Varying an antibody Fv against an archaeal ribonucleoprotein

The target was a ribonucleoprotein from Archaea, or possibly one domain of it, with this sequence: MEPSRKPLNMLARQLNSYISVMLKNGVEYKGTMIHCDSYMNVILDKASEHYNGELIANYGQILVRGNNILYIILDATRKK

The site spanned a helix near its N terminus, a strand and turn in mid-chain, and a later loop. The starting Fv had these heavy (HC) and light (LC) variable domains: VH: QVQLQESGAEVMKPGASVKISCKATGYTFTDYFMEWMKQRPGGGLEYIGEILPDTGTTYYNEKFKGKATFTADTSSNTAYMQLSSLTSEDSAVYYCARPDMEGSYWGQGTTLTVSS VL: DIELTQSPATLSVTPGDSVSLSCRASQSIYDDLHWYQQKSHEPPRLLIKYASDLASGIPSRFSGSGSGTDFTLSINSVETEDFGMYFCGQVYTQPRTFGGGTKLEIK

Here is the predicted structure of the unmutated complex.
């Protein structure tokens, strides 16, 4: 899901769900989305930072700025 | 063409309630948040909050909790803001807006005058 | 809440002058700042998104710069239609907040 002019209702329906957020700089954050807003800013709970598929760090809650987002994965494949 | 059409100007007495409407055309109403702003004479803008019509999810600026209530009617593509217990401090122009990361679309504004 | 402080409150200029308007945030908001123009009896109009990105349909005489806490809107060679109010607004965190505005008026 790309942030530019994309429907925000698809993201909002994933509130309290596990998502993956790819940033423009190649960093990926994964966590439970507990908040989103009209500029695609998201708060992830129990977030992990990944780069090149490798776990870099774990966090409690982080704010991911919508302007840094390249795309968001809303796929439930991790829940199968 | 995205267009947001607000309801007409209102003159109200202190203590009353008013409901301002914002009808959306030119886009899928349920896809985006609708924001509400207040502008008093002298030009200052205040963010009241937002609603996502699809889910009914709301955010209210703490300053307006208990004052403003948002609803949305997806059958008529219309968002509403109710202001309760009106005082002269509520006299202002109120805007609905559909912002996203690429643009900003605003209604024409609804002037509310609260006078005894 | 993040406070945005605009200066000056009023800027009196002659058409053809170049001007800069300041907006300062109470904490870092990275580049999550928009600039708006508002003429009398009209809603605000987006000029600059994310500190420096010119919005669609906006003349190139408008430009934005800055990041963190210190932001500038520049108008190169002011035209008569540019007179009015200018606001900055942050999109970093809720609640959104706006500056008090700068009035650009004819000298």
């Amino acid at each position: 899901m790309e942030p530019s002019r994309k429907p925000l209702n698809m993201l909002a329906r994933q509130l309290n769900s596990y998502i993956s957020v790819m940033l423009k700089n190649g960093v990926e954050y994964k966590g439970t989305m507990i908040h989103c807003d009209s500029y695609m800013n998201v708060i992830l709970d129990k977030a992990s930072e990944h780069y090149n598929g490798e776990l870099i760090a774990n966090y409690g809650q982080i704010l991911v700025r919508g302007n840094n987002i390249l795309y968001i994965i809303l796929d439930a494949t991790r829940k199968k | 063409q995205v267009q947001l059409q607000e309801s007409g100007a209102e003159v109200m007495k202190p203590g009353a309630s008013v409901k301002i409407s914002c009808k959306a055309t030119g886009y899928t109403f349920t896809d985006y948040f609708m924001e509400w702003m207040k502008q008093r004479p002298g030009g200052g803008l205040e963010y009241i909050g937002e609603i996502l019509p699809d889910t009914g999810t709301t955010y209210y600026n703490e300053k307006f909790k208990g004052k403003a209530t948002f609803t949305a009617d997806t059958s008529s593509n219309t968002a509403y803001m109710q202001l309760s217990s009106l005082t002269s401090e509520d006299s202002a122009v109120y805007y609905c807006a559909r912002p996203d990361m690429e643009g900003s679309y605003w209604g024409q504004g609804t002037t509310l005058t609260v006078s005894s | 809440d993040i406070e945005l402080t605009q200066s000056p409150a009023t800027l009196s200029v002659t058409p053809g002058d170049s001007v800069s308007l300041s907006c300062r945030a109470s904490q870092s908001i990275y580049d999550d700042l928009h600039w708006y123009q508002q003429k009398s009896h009209e809603p605000p109009r987006l000029l600059i998104k994310y500190a420096s990105d010119l919005a669609s349909g906006i003349p190139s005489r408008f430009s934005g710069s800055g990041s963190g806490t210190d932001f500038t809107l520049s108008i190169n060679s002011v035209e008569t239609e540019d007179f009015g109010m200018y606001f900055c607004g942050q999109v970093y965190t809720q609640p959104r907040t706006f500056g008090g505005g700068t009035k650009l008026e004819i000298k």

Numbering is sequential along each chain, and residues without HC or LC belong to the target. Plausible as they may look, all structures and binding effects here were computed, never measured.

At the outset, the HC loops covered Pro7 to Arg13, the LC loops reached Arg65 and Asn67, and both chains met around Asp37, Ser38 and Tyr39. Each mutant was made from the best design so far, the template, and compared with it.

The first mutant combined LC D32S and LC Y50G, and one would expect it to bind far more weakly. In the template, LC Asp32 in CDR-L1 formed a salt bridge with Arg65, and LC Tyr50 in CDR-L2 rested against Asn67. The mutant could not be placed reliably. Losing a charge and a ring together may have left that edge unsupported.

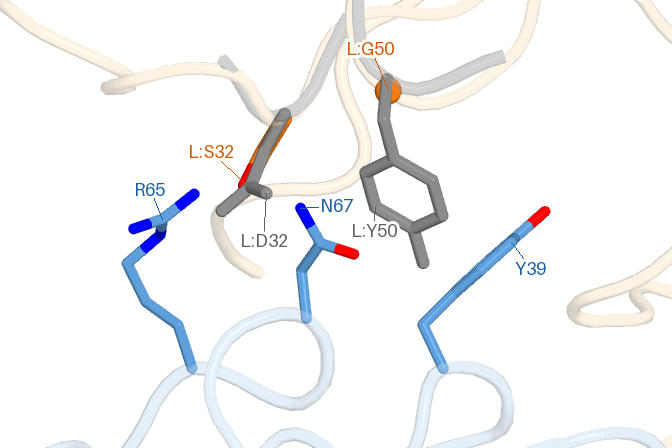
LC D32S and Y50G are overlaid on the template's pose near Tyr39, Arg65 and Asn67, with old side chains gray, new ones orange and target residues blue. In every panel, a dashed line is a polar contact in that particular model; a bond that most other predictions lack is treated as absent in the text.

For LC Y30T, in CDR-L1, the predicted affinity fell. The tyrosine had lain against Arg65; threonine kept that contact and added a hydrogen bond. However, LC Tyr92 lost its backbone bond to Asn41 and its contact with Leu63, and HC Glu102 left Arg5. The ring probably helped seat its neighbors.

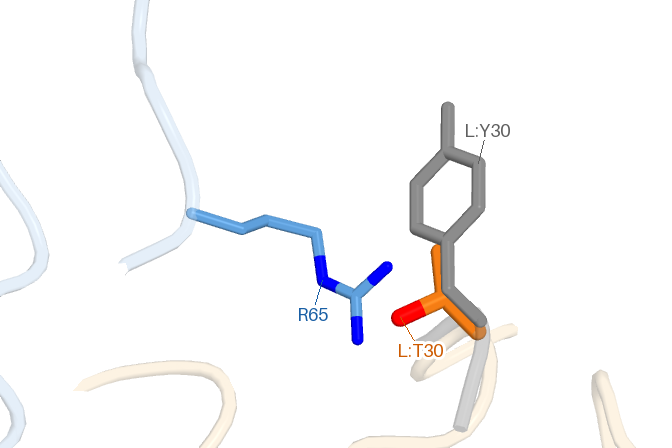
LC Y30T is shown beside Arg65.

With HC L52Y, HC D100V and LC R96G, the modelled affinity was seemingly far lower. HC Leu52 in CDR-H2 had touched Asn9, while HC Asp100 in CDR-H3 only grazed Tyr39. LC Arg96 in CDR-L3 had leaned on Tyr39 and hydrogen-bonded to it. No dependable pose emerged. Removing that central arginine is a plausible cause, though it was not isolated.

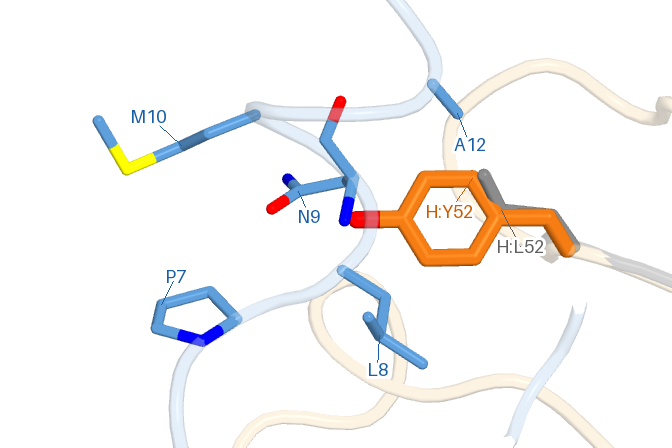
HC L52Y is overlaid on the template's pose near Leu8, Asn9 and Ala12.

Taken on its own, HC P99A appeared to favor binding in the prediction. This CDR-H3 proline had sat against Ser38 and Tyr39. Alanine instead made a backbone hydrogen bond to Ser38, and HC Asp100 settled against that serine, although HC Glu102 lost Arg5. Proline lacks an amide hydrogen and restricts the backbone, so replacing it probably freed the loop to make this bond. This became the template.

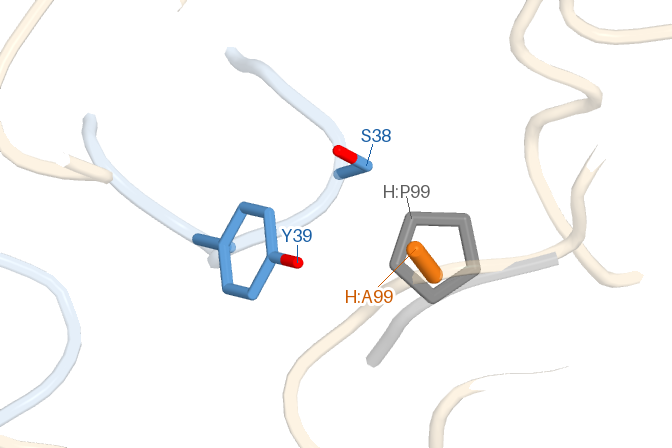
HC P99A is shown with Ser38 and Tyr39.

LC Q94F, in CDR-L3, would be expected to bind more weakly. Glutamine had hydrogen-bonded to His35 and touched Asp37, whereas phenylalanine merely lay against His35. HC Tyr59 gained contacts with His35 and Cys36, but hydrogen bonds from HC Glu50 to Ser38 and HC Asp54 to Asn9 disappeared. This polar patch apparently suited an amide better than a ring.

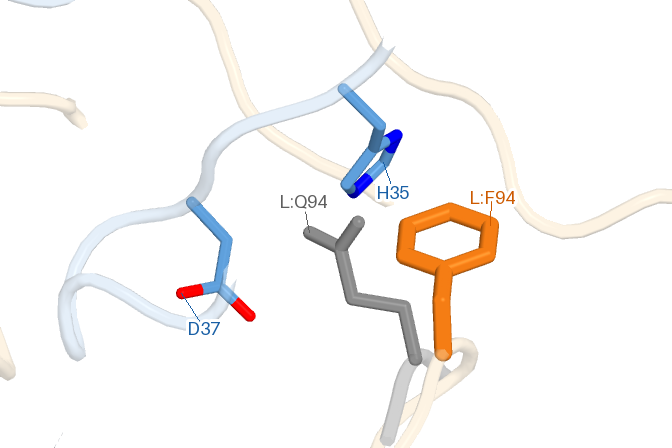
LC Q94F is shown with His35 and Asp37.

For HC M34I, T57Q and A99P together, the computed affinity was compromised. HC position 34 had no lasting target contact either way. In CDR-H2, HC Thr57 had brushed Leu15, and glutamine bonded to the Cys36 backbone. The restored proline touched Tyr39, but the backbone bond to Ser38 vanished, as did HC Asp100's contact there. That fits the earlier lesson about proline, although the other changes may have contributed.

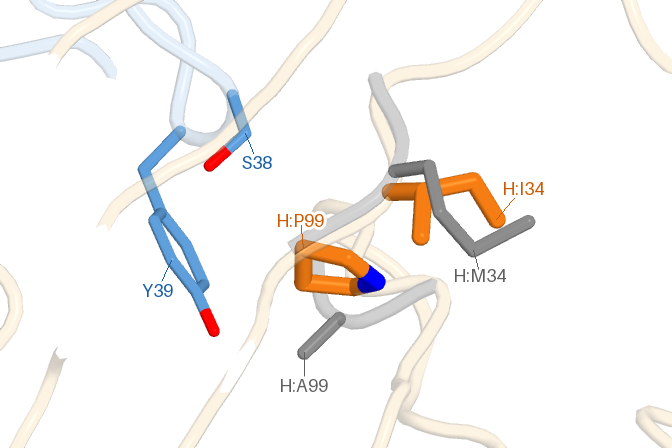
HC A99P and M34I are shown with Ser38 and Tyr39.

Pairing HC D31T with LC Y50V gave, it seemed, a much lower predicted affinity. HC Asp31 in CDR-H1 had touched Pro7, hydrogen-bonded to Asn9, and paired its backbone with those of Leu8 and Asn9. Threonine touched Pro7 and Asn9 without those bonds, while LC Val50 hardly reached Asn67. Both ends of the interface loosened, so either change could have mattered.

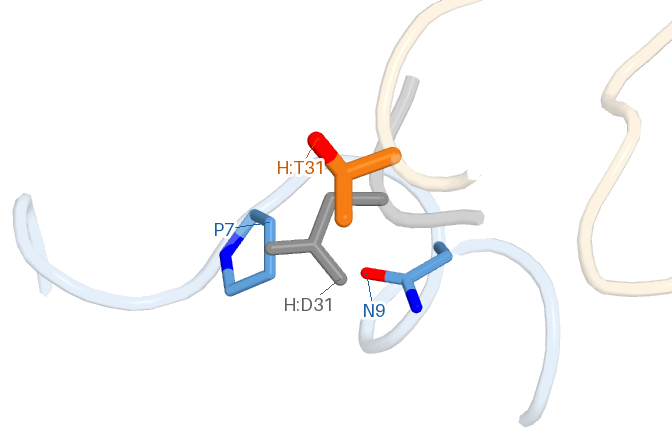
HC D31T is shown with Pro7 and Asn9.

Taken together, HC E50L, HC A99W and LC V91H appeared to disfavor binding strongly in the model. HC Glu50 and the HC Ala99 backbone had hydrogen-bonded to Ser38. LC Val91 in CDR-L3 had touched Tyr39 and bonded through its backbone to Asn41. The mutant's placement was uncertain. Removing a hydrogen-bond acceptor while adding bulky rings probably spoiled the fit around this turn.

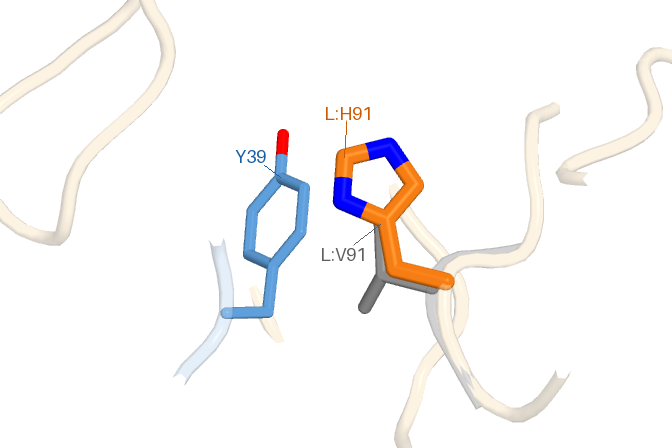
LC V91H is overlaid on the template's pose beside Tyr39.

One would expect weaker binding from HC T55I, HC E102W and LC Y50H. The old HC residues had only skimmed the target. Now isoleucine in CDR-H2 met Ala12 and Arg13, and tryptophan in CDR-H3 met Leu8 and Met40. LC His50 kept the tyrosine's contact with Asn67, LC His34 reached Tyr39, and LC Arg96 bonded to Ser38. These gains leave the decline unexplained.

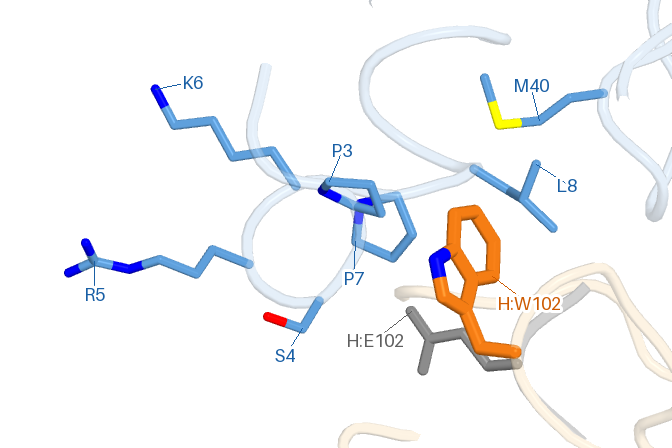
HC E102W is shown with Arg5, Leu8 and Met40.

For HC E102D, LC D32S and LC Q94S, the predicted affinity dropped sharply. HC Asp102 formed a salt bridge with Arg5, which glutamate had scarcely reached. But LC Ser32 reduced a salt bridge with Arg65 to a hydrogen bond, and LC Ser94 let go of His35 and Asp37. As with LC Q94F, HC Tyr59 moved in and HC Glu50 lost a bond to Ser38. The losses presumably outweighed the gains.

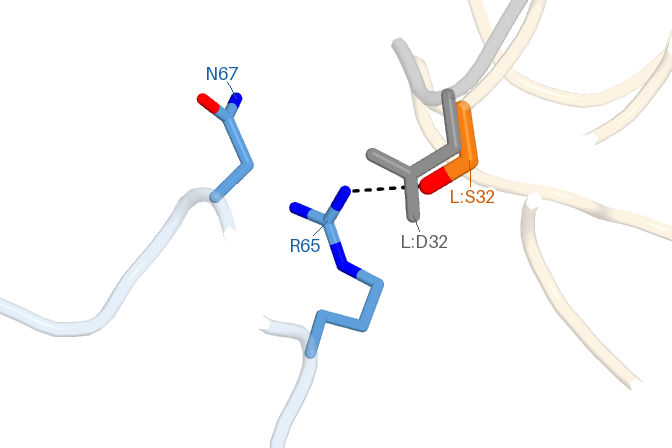
LC D32S is shown with Arg65 and Asn67.

With HC L52Y and LC Y50D, the computed affinity was apparently lower. HC Tyr52 lay against Ala12 and Arg13, where leucine had touched Asn9, and LC Asp50 replaced ring contact with a hydrogen bond to Asn67. HC Asp31 gained a salt bridge with Arg13 but lost Pro7 and its backbone bond to Leu8, and HC Asp54 lost its bond to Asn9. The larger ring may have shifted the helix along the HC.

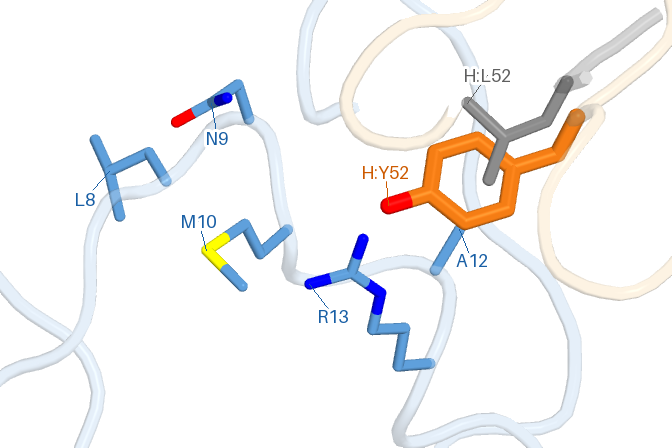
HC L52Y is shown with Asn9, Ala12 and Arg13.

As a pair, HC Y32S and HC D100Y appeared to disfavor binding in the prediction. HC position 32, in CDR-H1, only grazed Leu8 either way. Aspartate had touched Ser38, but HC Tyr100 reached Leu8 and the Lys6 backbone. HC Glu35 and HC Ala99 traded their Ser38 bonds for Tyr39 contacts, while HC Met101 lost Tyr39. Disturbing the bonds around Ser38 was the likely cost.

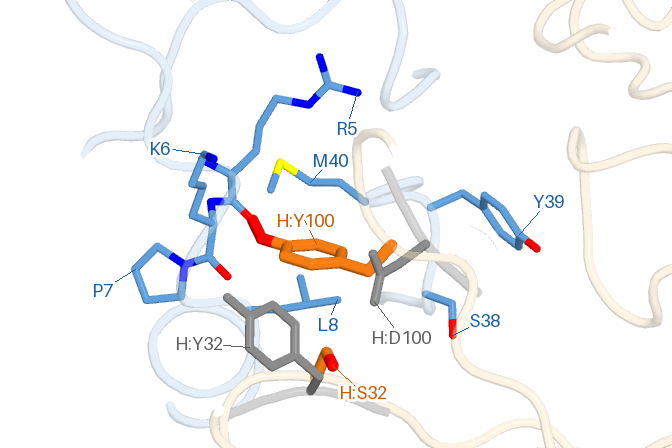
HC D100Y and Y32S are shown with Lys6, Leu8, Ser38 and Tyr39.

LC D31F would be expected to bind far more weakly. This CDR-L1 aspartate had formed a salt bridge with Arg65 and a hydrogen bond with Asn67. Phenylalanine could supply neither and hardly touched Arg65. As a lone change, it gave the clearest evidence that this loop favored an acidic partner.

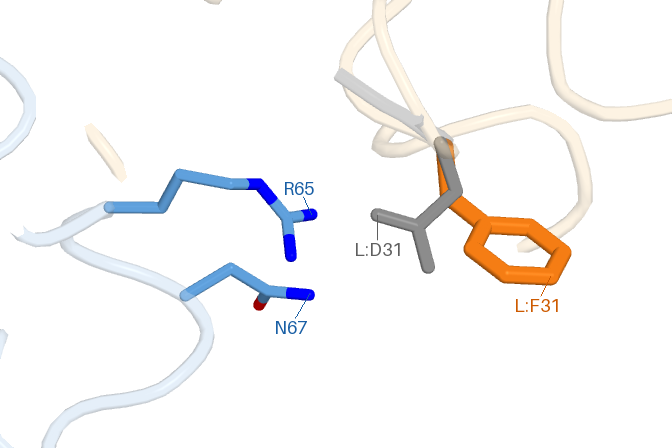
LC D31F is shown with Arg65 and Asn67.

For HC D31W with HC D54E, the predicted affinity improved. Tryptophan gave up aspartate's side-chain bond to Asn9, but lay against Pro7 and Asn9 and preserved the backbone pairing. In CDR-H2, glutamate kept aspartate's hydrogen bond to Asn9 and salt bridge with Arg13. A broad ring against proline, or the acid's longer reach, could explain the gain. Both changes entered the template.

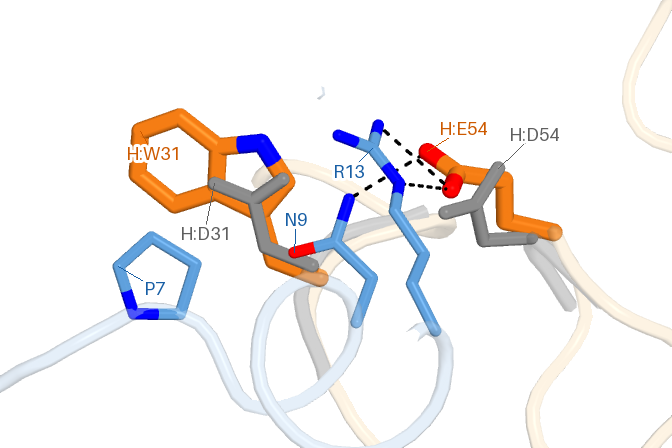
HC D31W and D54E are shown with Pro7, Asn9 and Arg13.

With HC A99N, the modelled affinity was seemingly about the same. Asparagine made the same backbone bond to Ser38 as alanine, suggesting that the main chain mattered most, at least among modest side chains. The template kept alanine.

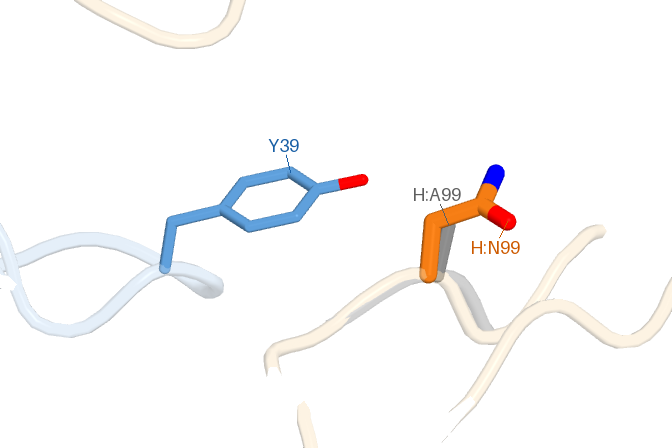
HC A99N is shown beside Tyr39.

Together, HC L52H and LC Y30Q appeared strongly unfavorable for predicted binding. HC Leu52 now touched Leu8, Asn9 and Ala12, and histidine lost Leu8. LC Gln30, like threonine earlier, kept contact with Arg65 and added a hydrogen bond. HC Thr55 gained Ala12 and LC Arg96 bonded to Tyr39, while HC Glu54 loosened against Asn9 and HC Asp100 left Ser38. These small shifts hardly explain so large a fall.

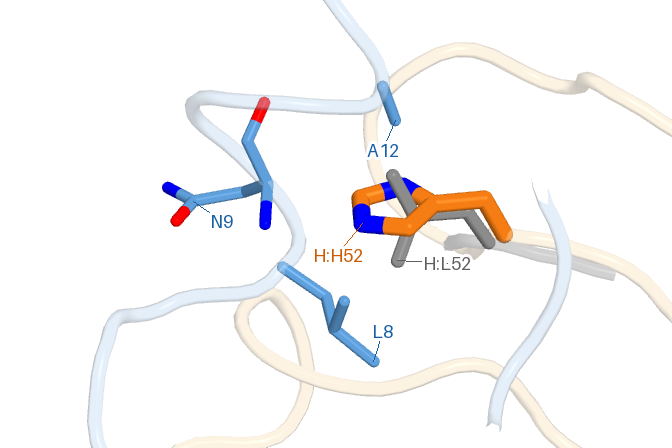
HC L52H is shown with Leu8, Asn9 and Ala12.

One would expect tighter binding from HC L52Q, A99N and E102D. Glutamine touched Asn9 and Ala12, giving up leucine's contact with Leu8, and HC Thr55 closed onto Ala12 and Arg13. HC Asn99 kept the Ser38 bond and added Tyr39, while HC position 102 went from grazing Arg5 to no stable contact. HC Trp31 lost its backbone bond to Asn9, and HC Asp100 left Ser38. Since HC A99N alone had been neutral, the gain probably involved the other changes, though the contacts do not settle how. All three entered the template.

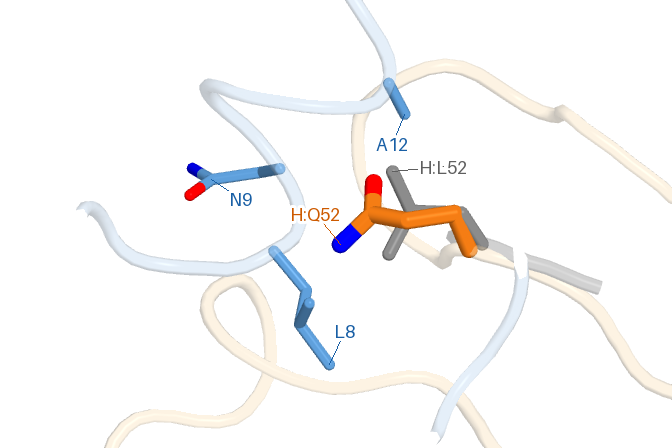
HC L52Q is shown with Leu8, Asn9 and Ala12.

For HC M101G with LC Y30R, the computed affinity was severely compromised. The CDR-H3 methionine had nestled among Arg5, Tyr39, Met40 and Gly66, whereas glycine only brushed Ser38 and Tyr39. LC Arg30 still touched Arg65, and LC Asp32 gained contact there, but like charges now sat close together. An emptied pocket and repulsion could both have contributed.

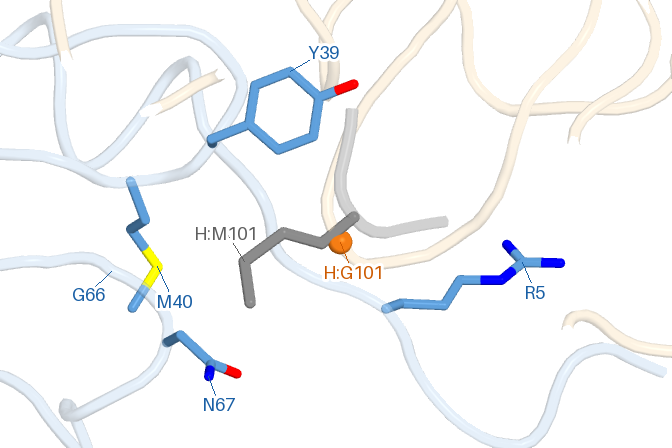
HC M101G is shown with Arg5, Tyr39, Met40 and Gly66.

The best design overall carried HC D31W, L52Q, D54E, P99N and E102D, with the LC unchanged: VH: QVQLQESGAEVMKPGASVKISCKATGYTFTWYFMEWMKQRPGGGLEYIGEIQPETGTTYYNEKFKGKATFTADTSSNTAYMQLSSLTSEDSAVYYCARNDMDGSYWGQGTTLTVSS VL: DIELTQSPATLSVTPGDSVSLSCRASQSIYDDLHWYQQKSHEPPRLLIKYASDLASGIPSRFSGSGSGTDFTLSINSVETEDFGMYFCGQVYTQPRTFGGGTKLEIK

It was predicted to bind far better than the starting Fv, and its interface was modelled with confidence.

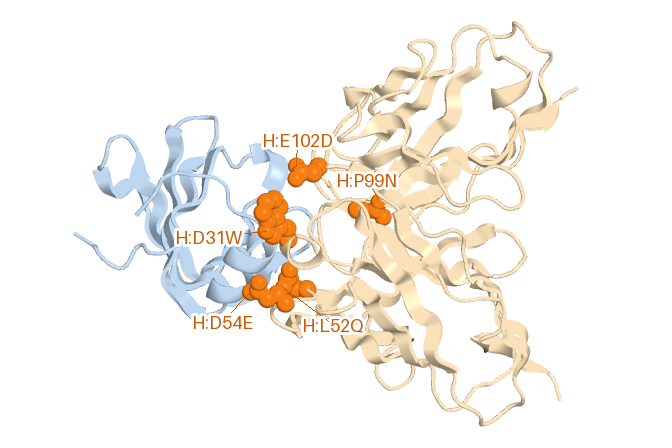
The final complex shows the target in pale blue, the binder in pale orange and side chains differing from the start as orange spheres.

So what did this target want? At the center, the predictions favored polar partners for Ser38, namely HC Glu35, HC Glu50 and the backbone of a modest, non-proline residue at HC position 99. Tyr39 was flanked by the long side chains of HC Met101 and LC Arg96 and by compact LC Val91, although these were only changed in combinations. Nearby, His35 and Asp37 favored the amide of LC Gln94.

Around Arg65 and Asn67, the predictions favored acids at LC position 31 and probably 32, with tyrosines at LC position 30 and probably 50. At the helix, they favored HC Trp31 against Pro7 together with HC Glu54 beside Asn9 and Arg13, and a flexible side chain without a ring at HC position 52. They argued against removing acids or adding positive charge near Arg65, crowding Ser38, and cutting central side chains back to glycine. Extra contacts alone were no assurance of better predicted binding.